Q: The target is pyridoxamine 5'-phosphate oxidase N-terminal domain-containing protein: MPAGHRDTQGWPLSPEIEKFLAADGQGILTTLRPDGTLHSVPVSFTWDSEARLARVMTVGMSKKARNLVQAPGGRVSLCQRDNISSWVTLEGTGTVHDDAERLADGSRRYSERYGKDWLNPPNPVVIEIAVDRVMSRNV

The starting antibody Fv, numbered sequentially along each chain, is: VH: QVQLVQSGAEVKKPGASVKVSCKASGYKFTTAIMHWVRQAPGQGLEWMGRIWADDGFTKYAPRLQDRVTMTRDTSTSTVYMELSSLRSEDTAVYYCARWSVLNDEYWGQGTTVTVSS VL: DVVMTQSPLSLPVTLGQPASISCKSSQSLESDEGYNGLNWFQQRPGQSPRRLIYWGSYRDSGVPDRFSGSGSGTDFTLKISRVEAEDVGVYYCMQRDHFPYTFGQGTRLEIK

A: All structures and binding effects discussed here are computed, not measured.

Q: How would VH W99I with VH V101Y change the interaction with the target?

A: It is predicted to weaken it. Both mutations lie in CDR-H3, but neither this variant nor the start can be placed reliably on the target, so contacts offer no explanation. The start remains the working design.

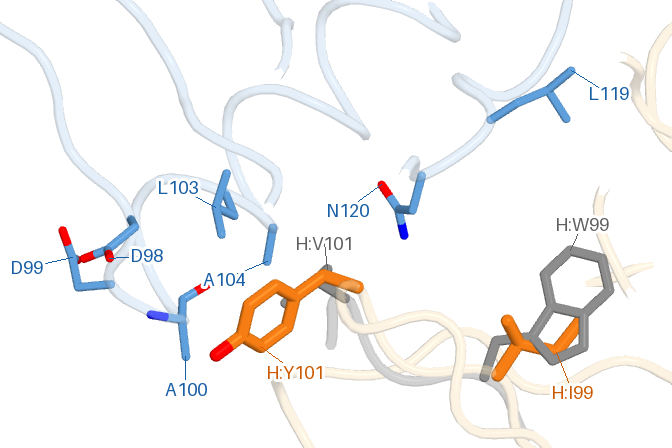
VH W99I and V101Y, with old side chains gray, new ones orange, and target residues including A100, L103 and N120 blue. In every panel, a dashed line is a polar contact in that particular model; the text follows the consensus of the predictions, so the two can differ.

Q: Is binding worse or better with VL E33Q, F99N and Y101F?

A: Worse, by prediction. These remove a charge in CDR-L1 and a ring and a hydroxyl in CDR-L3. The binding geometry stays uncertain, and none is kept.

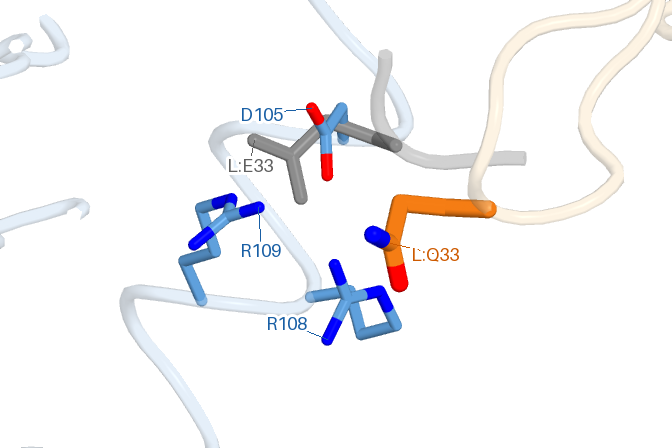
VL E33Q near target D105, R108 and R109, with the old binder overlaid on the new pose.

Q: VH V101N alone: good idea or bad idea?

A: Bad idea; predicted binding drops. A polar amide replaces a small hydrophobic side chain in CDR-H3, with no dependable structure to show why that hurts. Valine stays.

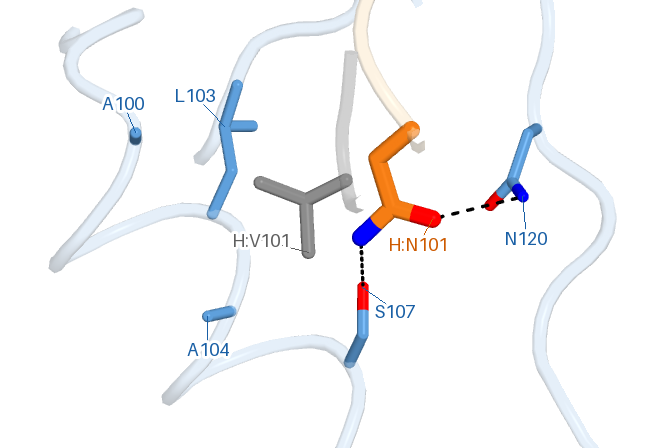
VH V101N with target A100, L103, A104, S107 and N120.

Q: What verdict would you give VH R50G with VL Y101K?

A: Unfavourable; computed binding goes down. CDR-H2 loses a positive charge and CDR-L3 gains one, but their partners are unresolved. Both mutations are dropped.

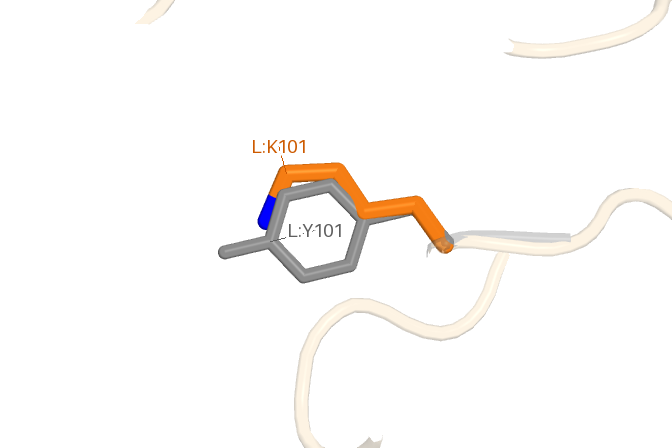
VL Y101K, with the old binder overlaid on the new pose and no target residue close enough to draw.

Q: What would VL R96H and F99E do to the interaction?

A: They are expected to weaken it, so neither is kept. CDR-L3 becomes more negative, though the pose is too uncertain to blame charge.

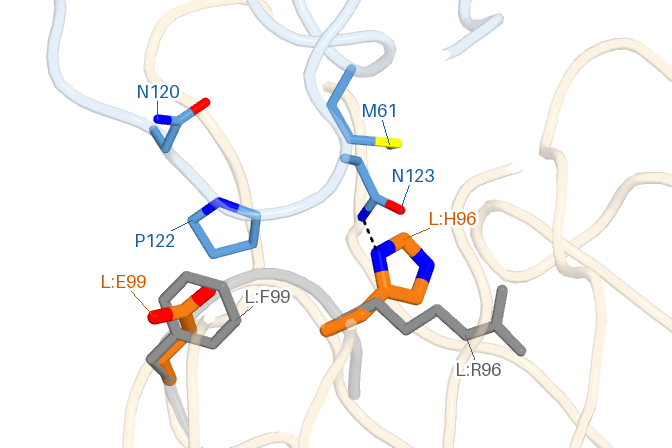
VL R96H and F99E near target M61, N120, P122 and N123, with the old binder overlaid on the new pose.

Q: Is binding better or worse with VH V101I and VL Y35I?

A: Worse, in the prediction. Placing isoleucines in CDR-H3 and CDR-L1 yields no trustworthy interface to interpret. The working design is still the start.

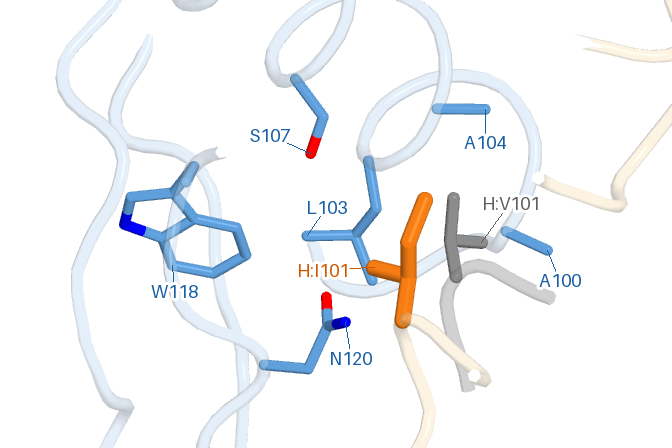
VH V101I with target residues including L103, A104, W118 and N120.

Q: VH D54I with VH F57L: a good move or a bad one?

A: A good one; predicted affinity rises sharply, and both enter the working design. There is now a credible pose, with CDR-H2 against a target helix: VH I54 rests on target R108, and VH L57 on target S111 and E112. Hydrophobic side chains may suit the carbon stems of those long charged residues, though neither mutation can take the credit alone.

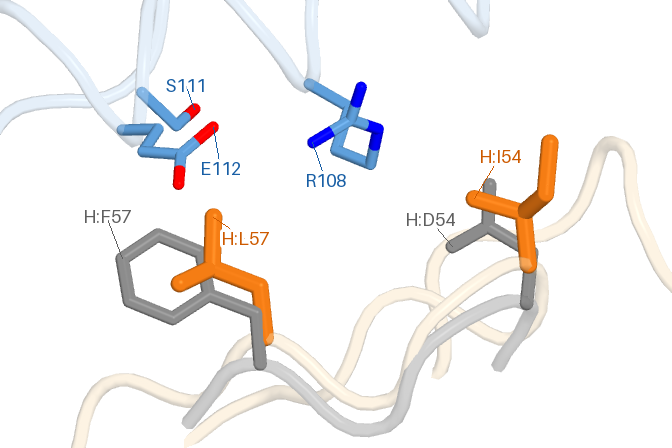
VH D54I and F57L with target R108, S111 and E112.

Q: What is the verdict on VH W52F?

A: Favourable; modelled binding goes up, and it is kept. In CDR-H2, tryptophan lies against target A104, S107 and R108, whereas phenylalanine covers S107, R108 and S111. VH I54 also gains packing with target D105, VH L57 reaches target R108, and VH N103 hydrogen-bonds to target N120. The smaller ring plausibly lets its neighbours settle closer.

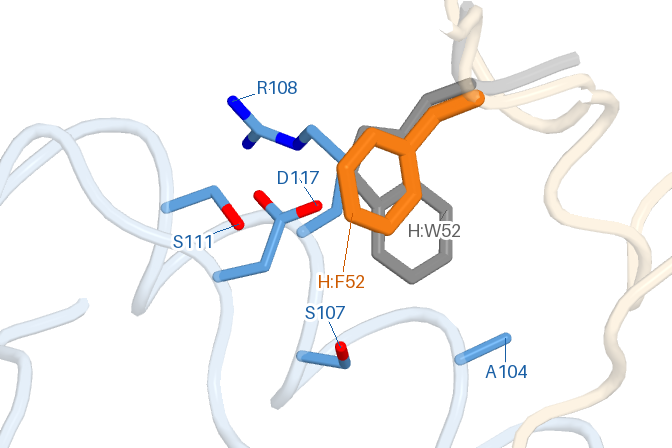
VH W52F with target A104, S107, R108, S111 and D117.

Q: How would VH L57F, VH W99E and VL D97Q change the interaction?

A: They are predicted to strengthen it, and all are carried forward. The restored VH F57 contacts target S111 as well as the R108 and E112 that leucine now reaches. VH position 99 has no consistent target contact either way, and VL position 97, in CDR-L3, only grazes target L119 before and after. Elsewhere, VL D32 gains a salt bridge to target K116, while VH N103 loses a hydrogen bond to target N120. Which mutation helps is unclear.

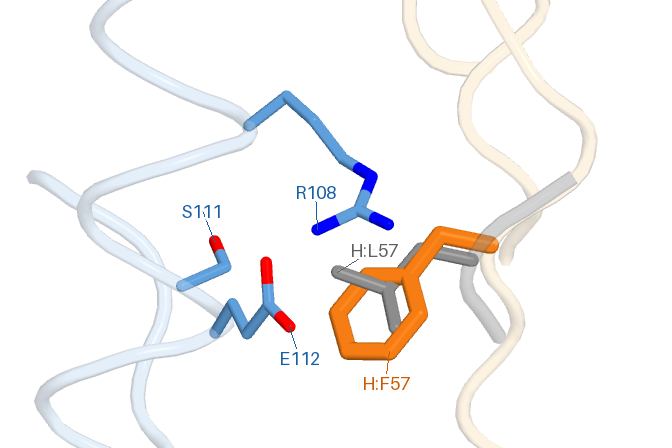
VH L57F with target R108, S111 and E112.

Q: Is binding worse or better with VH D55Q, VL N36A and VL Y58I?

A: Far worse, by prediction, so all are discarded. In CDR-H2, VH Q55 still touches target R108 but cannot make aspartate's salt bridge, and VH F57 loses that arginine too. VL I58 in CDR-L2 gives up tyrosine's packing against target P122, and VL A36 in CDR-L1 loses a faint contact with target L119. The lost charge pair and ring contact are likely contributors.

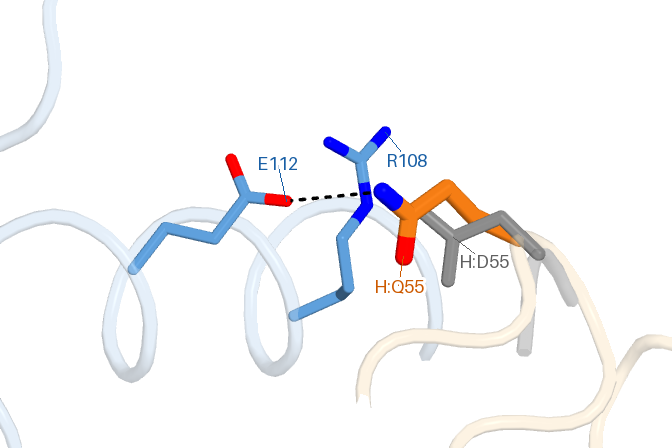
VH D55Q with target R108 and E112.

Q: VH T30L plus VH F57H: good idea or bad?

A: Bad; expected binding drops, and neither stays. VH position 30, in CDR-H1, just brushes target A104 either way. VH H57 keeps target R108 but loses S111 and E112, and VH K28 stops packing against target E101. The smaller, more polar ring may cover the helix less well.

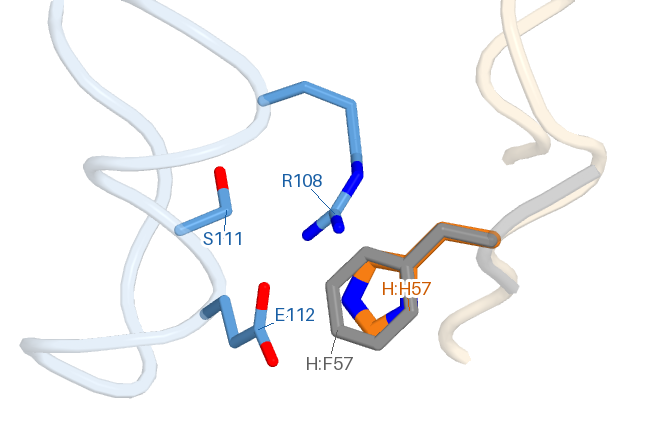
VH F57H with target R108, S111 and E112.

Q: How would you judge VH I33V with VL Y54L?

A: Neutral; computed binding is about flat, so the working design stands. Marginal contacts vanish between VH position 33, in CDR-H1, and target S107, and between VL framework position 54 and target P122. Hydrogen bonds form from VH E99 to target N120 and from VL W55 to the target L119 backbone, while the VH V101 backbone loses its bond to target N120. These changes may offset each other.

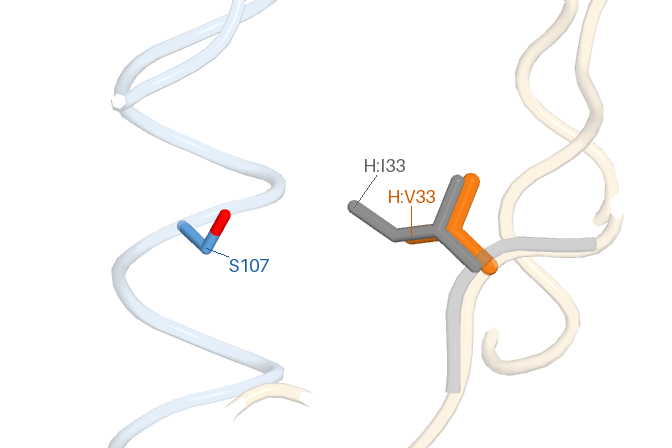
VH I33V with target S107.

Q: How would VL S31A, E33L and Y35F affect the interaction?

A: They are predicted to leave it about the same, and are not adopted. In CDR-L1, VL A31 sits against target L119 as serine does. VL L33 trades a glancing contact with target S44 for others with T58, V59 and K64. VL F35 packs against target V59, where tyrosine only skims V59 and L119. The previous variant's hydrogen-bond exchange recurs, and these positions seem tolerant.

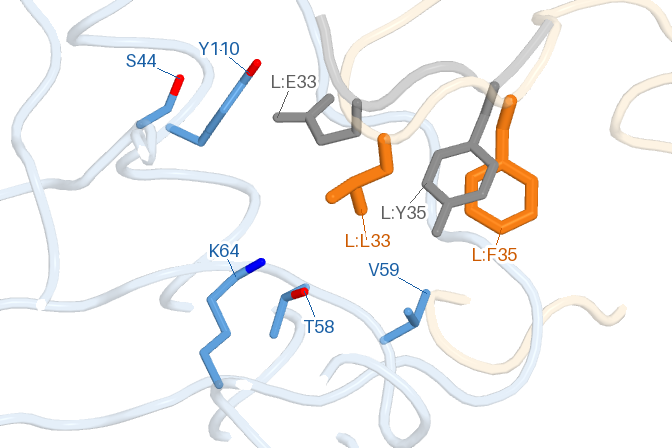
VL E33L and Y35F with target residues including S44, T58, V59 and K64.

Q: Is binding better or worse with VH F52Y, F57Y and N103D?

A: Worse, as modelled, so none is retained. Both tyrosines preserve the ring contacts, and VH Y52 adds a hydrogen bond to target D117. But VH D103, in CDR-H3, loses asparagine's packing against target N120 and its hydrogen bonds to the N120 and P121 backbone, perhaps because aspartate's side chain cannot donate them. VH V101 also loses target A104 and swaps its hydrogen bond to target N120 for packing. New contacts from VH R50 to target S111 and VL Y101 to target D117 apparently cannot compensate.

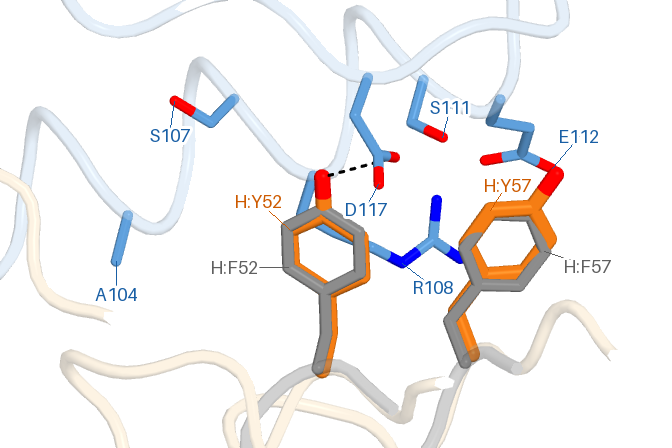
VH F52Y and F57Y with target residues including S107, R108, S111, E112 and D117.

Q: VH R50K, VH F57W and VL F99H: good idea or bad idea?

A: Bad idea; predicted binding falls steeply, and the working design is unchanged. VH K50 keeps the salt bridge to target D117, and VH W57 keeps phenylalanine's partners. VL H99 shifts from target K116 and D117 to G115 and K116, hydrogen-bonding to the G115 backbone, and VL R96 gains a salt bridge to target D117.

Meanwhile, VH I54 slides from target D105 to E101, VH T31 loses target E101, VH N103 loses its bond to the target P121 backbone, and VH D55 approaches the like-charged target D105. A shifted fit with charge repulsion could explain the drop, but no single mutation can be blamed.

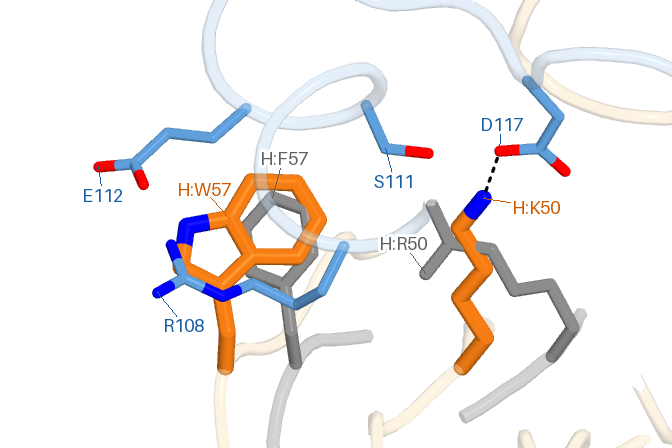
VH R50K and F57W with target R108, S111, E112 and D117.

Q: Which design comes out best overall?

A: The one carrying VH W52F, D54I and W99E and VL D97Q, with VH F57 restored, is predicted to bind far better than the start: VH: QVQLVQSGAEVKKPGASVKVSCKASGYKFTTAIMHWVRQAPGQGLEWMGRIFAIDGFTKYAPRLQDRVTMTRDTSTSTVYMELSSLRSEDTAVYYCARESVLNDEYWGQGTTVTVSS VL: DVVMTQSPLSLPVTLGQPASISCKSSQSLESDEGYNGLNWFQQRPGQSPRRLIYWGSYRDSGVPDRFSGSGSGTDFTLKISRVEAEDVGVYYCMQRQHFPYTFGQGTRLEIK

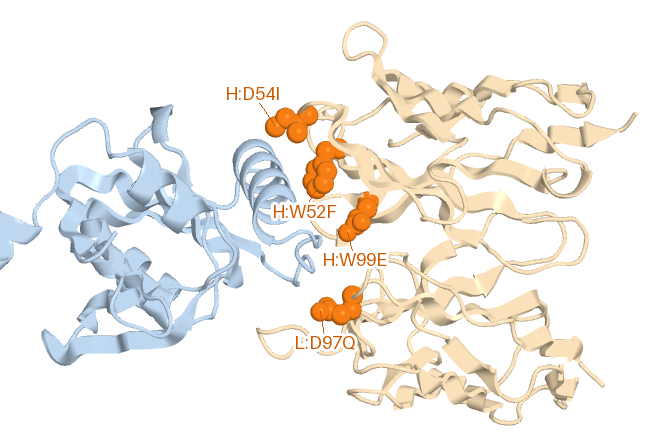
The whole final complex, target pale blue and binder pale orange, with side chains that differ from the start as orange spheres.

Q: What does this target want from a binder?

A: The predictions favour covering a helix and the loop after it. On the helix, they favour phenylalanines at VH 52 and 57 and a hydrophobic VH I54 around target R108, with an acidic VH D55 pairing with its charge. The small hydrophobic VH V101 fits target A100, L103 and A104, while VH T31 and the basic VH K28 meet target E101.

Along the loop, they favour complementary charges, VL D32 for target K116 and VH R50 for target D117, backed by aromatic VL F99 and Y101. VL R96 contacts target W118 and L119, the rings of VL W55 and Y58 cover target L119 to P122, and the VH N103 amide bonds to the target backbone.

They disfavour asparagine at VH 101 and tryptophan at VH 52. Less certainly, since these mutations come in combinations, they argue against neutralising VH D55, making VH 103 acidic, putting histidine or tryptophan at VH 57, or replacing VL Y58 or F99.